The target, a YbhB/YbcL family Raf kinase inhibitor-like protein from Candidatus Aquicultor secundus, or possibly one domain of it: MKLTSSAFHNNSAIPVKYANTGVPGGQNISIPLGWQDAPAGTKSFAISIIDTSANNWVHWMVINIPAATTSLPEGASGKKMPAGSKELTNTFGTPGYGGPQPPPGSGPHNYVTTIYALNVDTASMSEQPAADRFEQALDGKVLAKTSLTGMFSQ

The starting binder, a helical minibinder of 92 residues: DREEALREWMRRFMKEQMGFSEEEARRYVELFKRVLREAREGAEALAEAAEELKEELLRVAAKRRPSPEKLDYALSSLELIIKRIDEERRKQ

Here is the predicted structure of the unmutated complex.
Amino acid sequence: MKLTSSAFHNNSAIPVKYANTGVPGGQNISIPLGWQDAPAGTKSFAISIIDTSANNWVHWMVINIPAATTSLPEGASGKKMPAGSKELTNTFGTPGYGGPQPPPGSGPHNYVTTIYALNVDTASMSEQPAADRFEQALDGKVLAKTSLTGMFSQ
Amino acid sequence: DREEALREWMRRFMKEQMGFSEEEARRYVELFKRVLREAREGAEALAEAAEELKEELLRVAAKRRPSPEKLDYALSSLELIIKRIDEERRKQ
């Protein structure tokens, strides 16, 4: 299974338009994503974006993405998510995508997007799980997972 | 100016994520300005200024009760920022 973005390459800079509105030039637009080669038996997808450089601050969590889905367009969060999907509350306290907003001068932060191919059509979890609780809620349901890392600093 | 951007980031983060009042956030930023000043002017009291800033973070957090995730992030970010300030001054 492979995960890509049309906006950046793995281990490369995330363009500033995808950063939070508190960042100069940031527009809080969710990143575009594409994936392929999901295992047979996949019934849904889950996605997370986590700042692994900052105690796993959660920037996006989505569950119940239909098995036929292979991409999310730029700016999908809060607007054009697949029918049936559910955007959970991020660590900022808002539903959906909250873009990078690292402390200026703290160096580049790693924002890890992970996609999970699941053997169930619906996952059950709290509305605002911490990163480890999100992963725990998926234990035993994951057929495959893969990640895409973007970097951002200000 | 990167320093001004960091001070504004701190002010906003403390208010928006940590539940600080405007006055509490401004006081926190004033203590951070002392850290920056000590780093420039010979750094003799840098560790003391940094400790005072951390104590203020913890004091207001005990009152405002931000989530554990947010408090951990604030503490980790402060440690990283102080470490980088100290490293930069050591390079002269």
């Amino acid at each position: 299974m492979k995960l890509t973005s049309s906006a950046f390459h793995n281990n490369s800079a995330i363009p500033v338009k995808y950063a939070n509105t508190g960042v100069p030039g940031g527009q809080n637009i969710s990143i575009p994503l594409g994936w392929q080669d999901a295992p047979a038996g996949t019934k849904s997808f889950a996605i997370s974006i986590i700042d692994t450089s900052a105690n796993n601050w959660v920037h996006w969590m989505v569950i119940n993405i239909p098995a036929a889905t292979t991409s999310l367009p730029e700016g999908a969060s809060g607007k054009k998510m697949p029918a049936g999907s559910k955007e959970l509350t991020n660590t900022f306290g808002t539903p959906g995508y909250g873009g990078p907003q690292p402390p200026p001068g703290s160096g580049p932060h790693n924002y890890v997007t992970t996609i999970y191919a699941l053997n169930v059509d619906t996952a059950s979890m709290s509305e605002q799980p911490a990163a480890d609780r999100f992963e725990q809620a998926l234990d035993g349901k994951v057929l495959a997972k893969t990640s895409l890392t973007g970097m951002f600093s200000q | 100016d990167r320093e001004e951007a960091l001070r504004e980031w701190m002010r906003r983060f403390m208010k928006e994520q940590m539940g600080f009042s405007e006055e509490e956030a401004r006081r926190y930023v004033e203590l951070f300005k002392r850290v920056l000043r000590e780093a420039r002017e010979g750094a003799e009291a840098l560790a003391e200024a940094a400790e005072e800033l951390k104590e203020e973070l913890l004091r207001v957090a005990a009152k405002r009760r931000p989530s554990p995730e947010k408090l951990d992030y604030a503490l980790s970010s402060l440690e990283l920022i102080i470490k980088r300030i100290d490293e930069e001054r050591r390079k002269q």

The site is mostly loops. Binder helices 1 and 4 lie against the target's proline-rich stretch from Q101 to S106 and a patch formed by A54, T91, F92 and the strand residue W57. All structures and binding outcomes here are computed, and none has been checked by experiment. Each design makes replacements in the best binder so far, called the working design.

Q: S76, in binder helix 4, grazes target N55. What does S76A do?

A: Predicted binding is improved. A76 packs against target A54, and its methyl group probably suits that nonpolar neighbor better than a hydroxyl does, while also favoring the helix. S76A enters the working design.

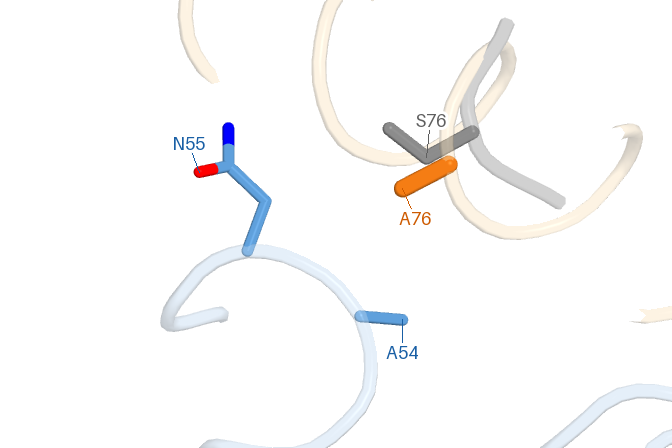
S76A beside target A54 and N55, with the old side chain gray, the new one orange and target residues blue. Here and below, any dashes link polar atoms that lie close in one sampled model; the discussion ignores those that don't recur across predictions.

Q: Farther along helix 4, R84 rests on target S106. How does R84N fare?

A: It ranks about the same and is not kept. N84 touches target G105 and S106 and hydrogen-bonds to the G105 backbone, perhaps just making up for the longer arginine.

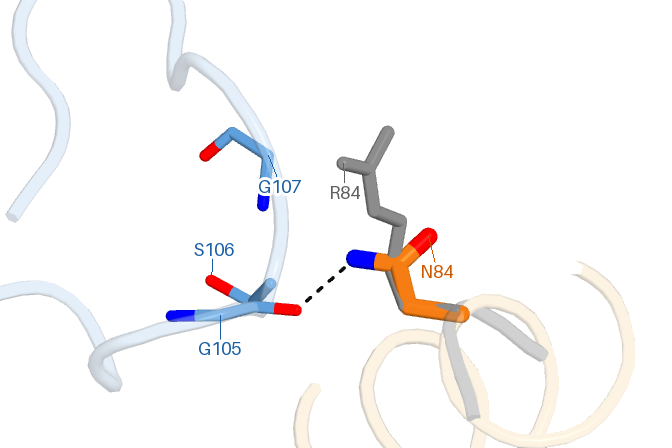
R84N with target G105, S106 and G107.

Q: R2, at the start of helix 1, brushes target G105. What follows from reversing its charge with R2E?

A: Predicted binding is essentially unchanged, so R2 stays. E2 packs on G105, but charge seems to matter little at this edge of the site.

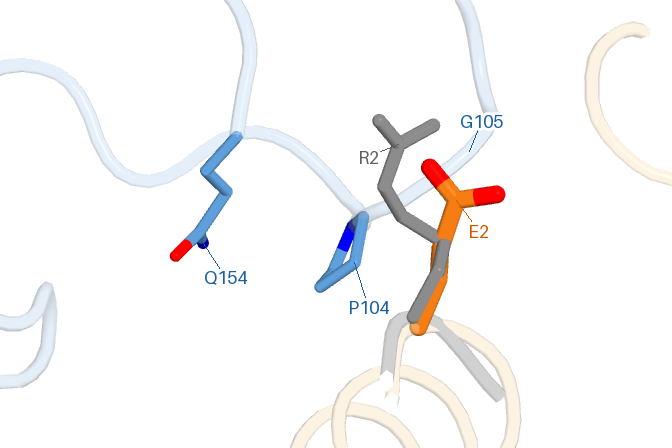
R2E with target P104, G105 and Q154.

Q: R2 still brushes target G105, and E69 in helix 4 lies against target A130. What about R2F/E69D?

A: The predicted effect is strongly negative, and the pair is dropped. F2 packs on target P104 and G105, while D69 only skims N55 and A130. The shorter acid may lack the necessary reach, though the phenylalanine could also be responsible.

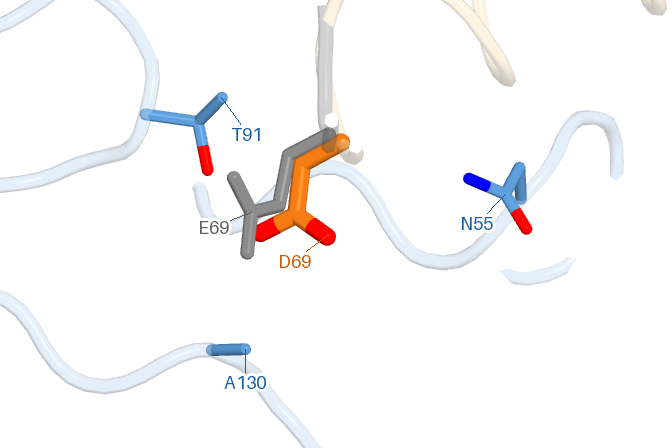
E69D with target N55, T91 and A130.

Q: M10 in helix 1 has no lasting target contact, and D72 in helix 4 presses on target N55. Where does M10T/D72G rank?

A: It ranks better, and both replacements are carried forward. T10 remains off the interface and G72 hardly meets N55. However, the backbone of binder E69 now hydrogen-bonds to N55, and binder I81 reaches target S106. Removing the aspartate may let helix 4 settle closer, but neither replacement is tested alone.

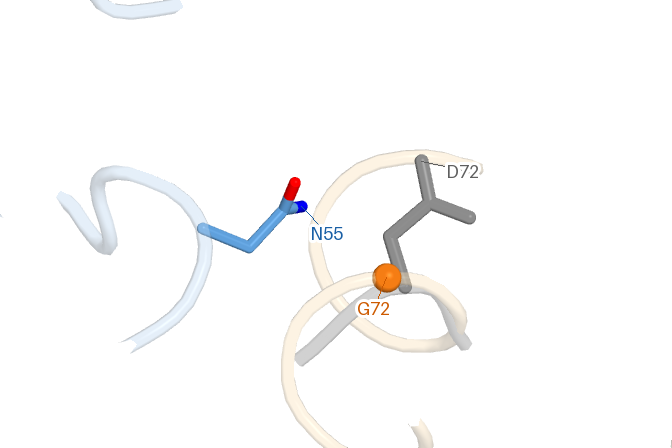
D72G beside target N55.

Q: In helix 1, R12 grazes target G22, and Q17 packs on target W57 and F92. What comes of R12Y/Q17F?

A: The predicted effect is neutral, and the working design stands. Y12 skims target Q101, and F17 has the same partners as the glutamine. An aromatic ring among aromatics apparently adds little here, unless the two replacements offset each other.

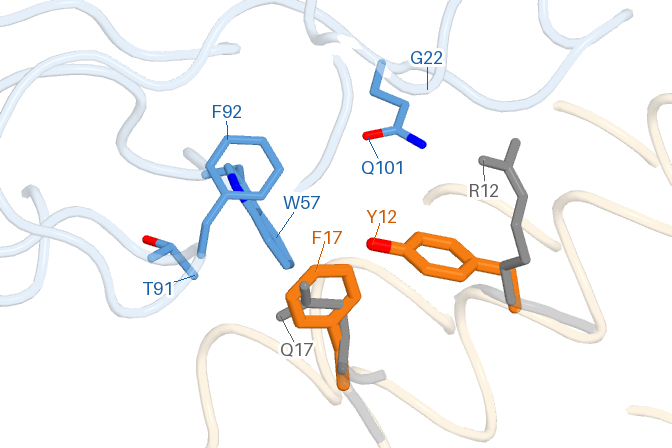
R12Y/Q17F with target G22, W57, F92 and Q101.

Q: E69 touches target A130 and bonds through its backbone to N55, while Y73, a turn along helix 4, lies on target A54 and W57. How does E69H/Y73H compare?

A: It is predicted to bind far more weakly and is set aside. The histidines add hydrogen bonds to the target backbone, H69 at N55 and H73 at A54, and binder R84 bonds to the S106 backbone. Yet H69 leaves A130 for N55 and T91, binder A76 loses A54, and binder I81 loses S106. The new bonds may come at the cost of seating the helix less well.

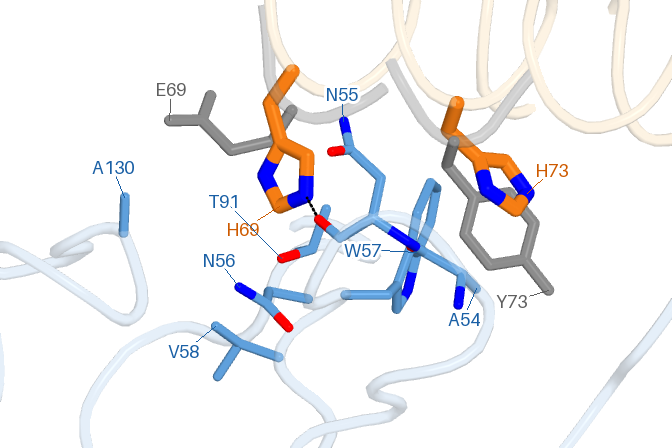
E69H/Y73H with target A54, N55, W57, T91 and A130.

Q: W9 in helix 1 covers target P102, P103 and P104 and hydrogen-bonds to the Q101 backbone. What is the effect of W9Y?

A: Predicted binding is reduced, so W9 stays. Y9 keeps the bond and the proline contacts and also packs on Q101, so the contacts alone do not explain the loss. Tryptophan's broader ring system probably covers the prolines more fully.

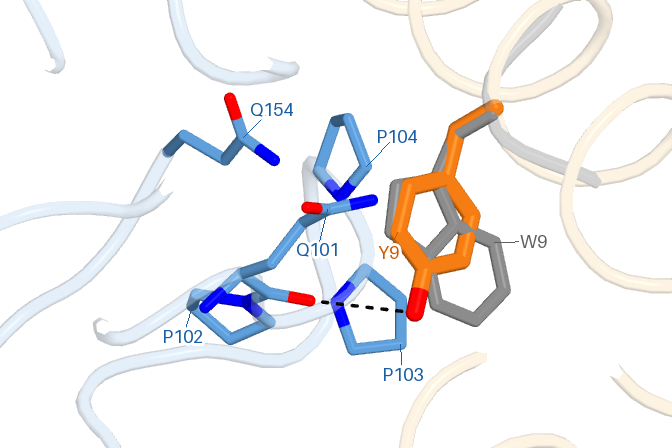
W9Y with target Q101 through P104.

Q: Also in helix 1, A5 sits on target P104 and F13 on target W57. What happens with A5I/F13L?

A: The pair is computed to be highly unfavorable and is discarded. I5 still meets P104, but L13 makes no steady contact, and binder I81 slips off target S106. Losing the aromatic partner of W57 is a plausible cause, although the bulkier I5 may contribute.

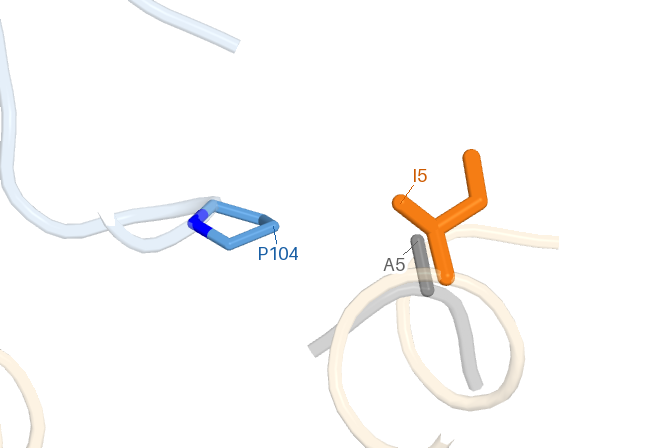
A5I beside target P104.

Q: In helix 4, S77 only brushes target A54 and P103, and R84 rests on target S106. What does S77N/R84N bring?

A: This design is predicted to bind more tightly and becomes the working design. N77 packs on P103 and hydrogen-bonds to target H109. N84 bonds to the backbone of G105 and S106, and binder L80 regains contact with S106. R84N alone was neutral in an earlier background, which points to the longer reach of N77, or to the two amides acting together.

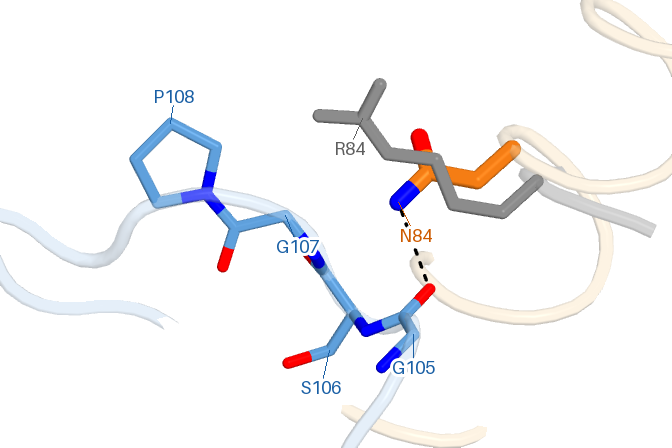
R84N with target G105 through P108.

Q: Neither L36 in helix 2 nor I85 in helix 4 keeps contact with the target. How does L36Y/I85L rank?

A: About level with the working design, and it is not adopted. Both new side chains also stay clear of the target, which likely explains the result.

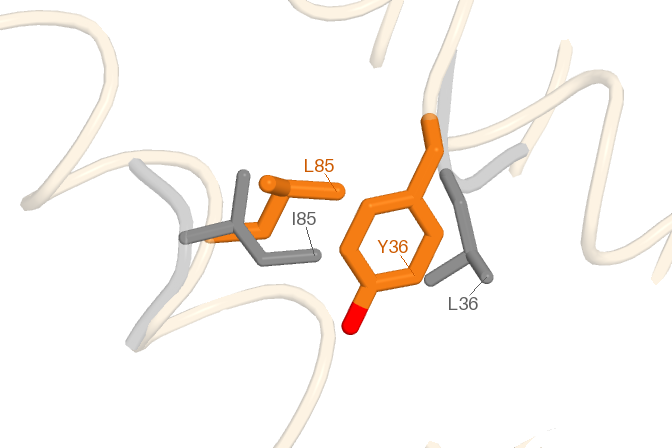
L36Y/I85L, with no target residue near enough to draw.

Q: R12 grazes target G22, and A76 packs against target A54. What results from R12Q/A76L?

A: Predicted binding is sharply reduced, and neither is kept. Q12 has no steady partner, while L76 contacts both A54 and N55. Binder N77 loses its bond to H109, and binder I81 leaves P103. The leucine probably props helix 4 away from the target, though R12Q is not ruled out.

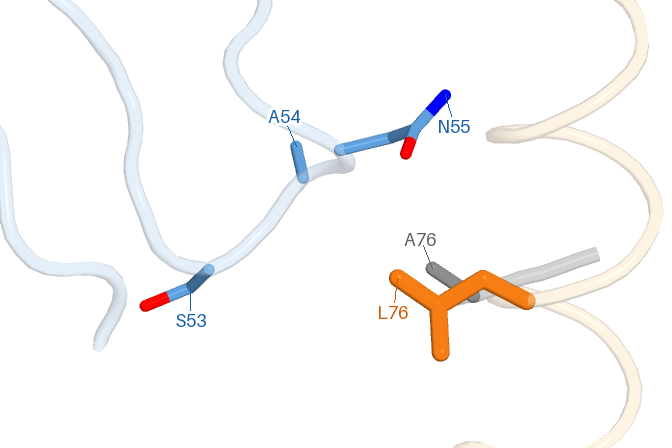
A76L with target S53, A54 and N55.

Q: E69 meets target N55 and A130, and Y73 meets target A54 and W57. What does E69D/Y73D do?

A: It ranks far worse and is dropped. No reliable bound arrangement emerges, so new contacts cannot be assigned. A small charged group would be a poor substitute for a ring against A54 and W57, but E69D also appeared in an earlier unfavorable pair and may share the blame.

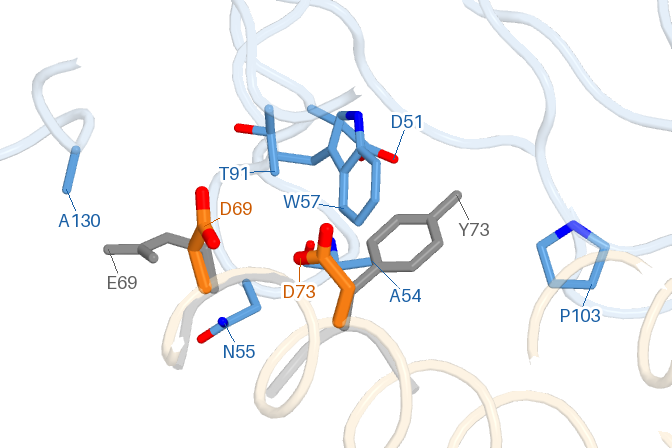
E69D/Y73D laid onto the working design's pose, with target A54, N55, W57 and A130.

Q: L6 in helix 1 touches target P104, while L58 in helix 3 is off the interface. What about L6A/L58R?

A: Predicted binding is about the same, and the working design is retained. A6 still reaches P104, R58 stays away, and binder R2 now packs on target G105. Leucine's extra bulk seems dispensable at position 6.

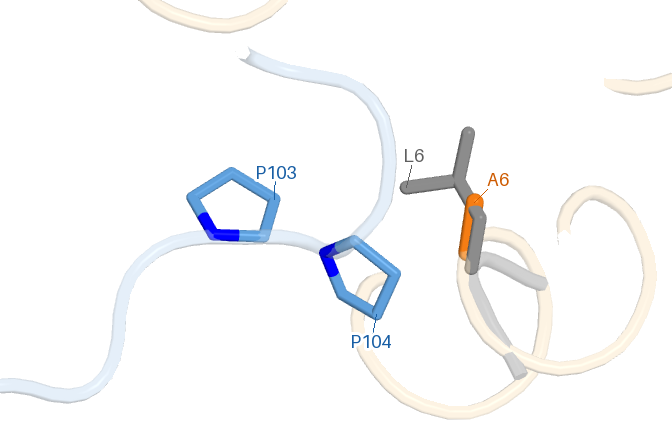
L6A with target P103 and P104.

Q: R2 skims target P104 and G105, and E48 in helix 3 has no steady target contact. How does R2E/E48R fare?

A: The predicted effect is negligible, so neither is adopted. E2 grazes only P104, R48 stays off the interface, and binder N84 loses its bond to the S106 backbone. That bond may therefore be of little importance on its own.

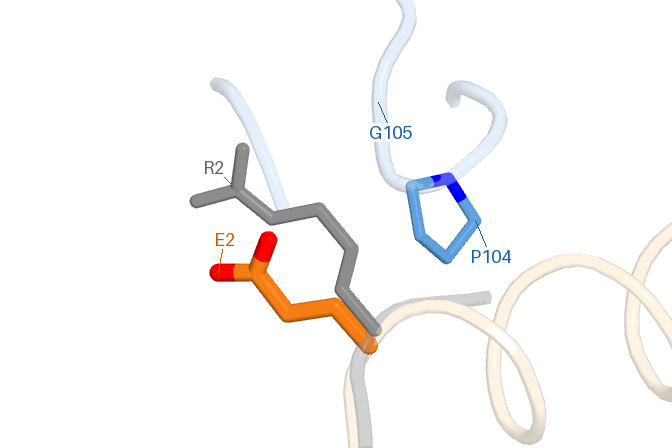
R2E with target P104 and G105.

The best design overall carries M10T/D72G/S76A/S77N/R84N. It ranks far better than the starting binder, and its interface is predicted with confidence.

Its sequence: DREEALREWTRRFMKEQMGFSEEEARRYVELFKRVLREAREGAEALAEAAEELKEELLRVAAKRRPSPEKLGYALANLELIIKNIDEERRKQ

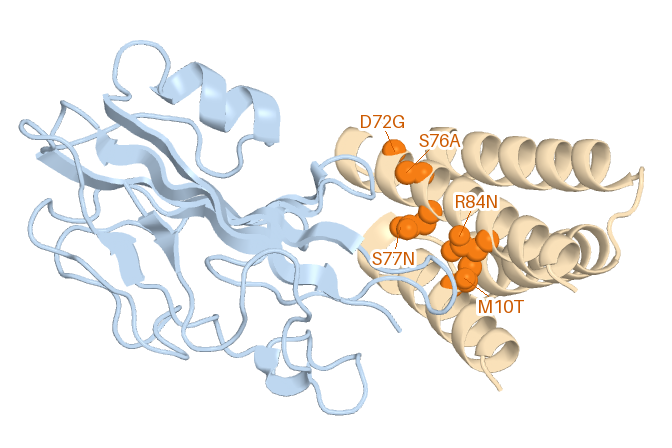
The final complex, with the target pale blue, the binder pale orange and side chains that differ from the start shown as orange spheres.

Against this target, the predictions favor aromatic side chains over the nonpolar surfaces. Binder W9 covers target P102 to P104 and is the clearest case. F13 and Y73 both meet target W57, although their importance is inferred only from paired replacements.

Along helix 4, the predictions favor a close fit: alanine at 76 against target A54, glycine at 72 beside target N55 (gained together with T10), and glutamate retained at 69 by target A130. Short amides suit the far end, with N77 bonding to target H109 and N84 to the G105–S106 backbone. Binder positions 6, 12 and 17 tolerate some change, as does the charge at position 2.

The changes to avoid are smaller side chains at 9, 13 and 73, bulk at 76 and probably shortening E69. Extra hydrogen bonds are not enough to improve predicted binding when the packing around them is lost.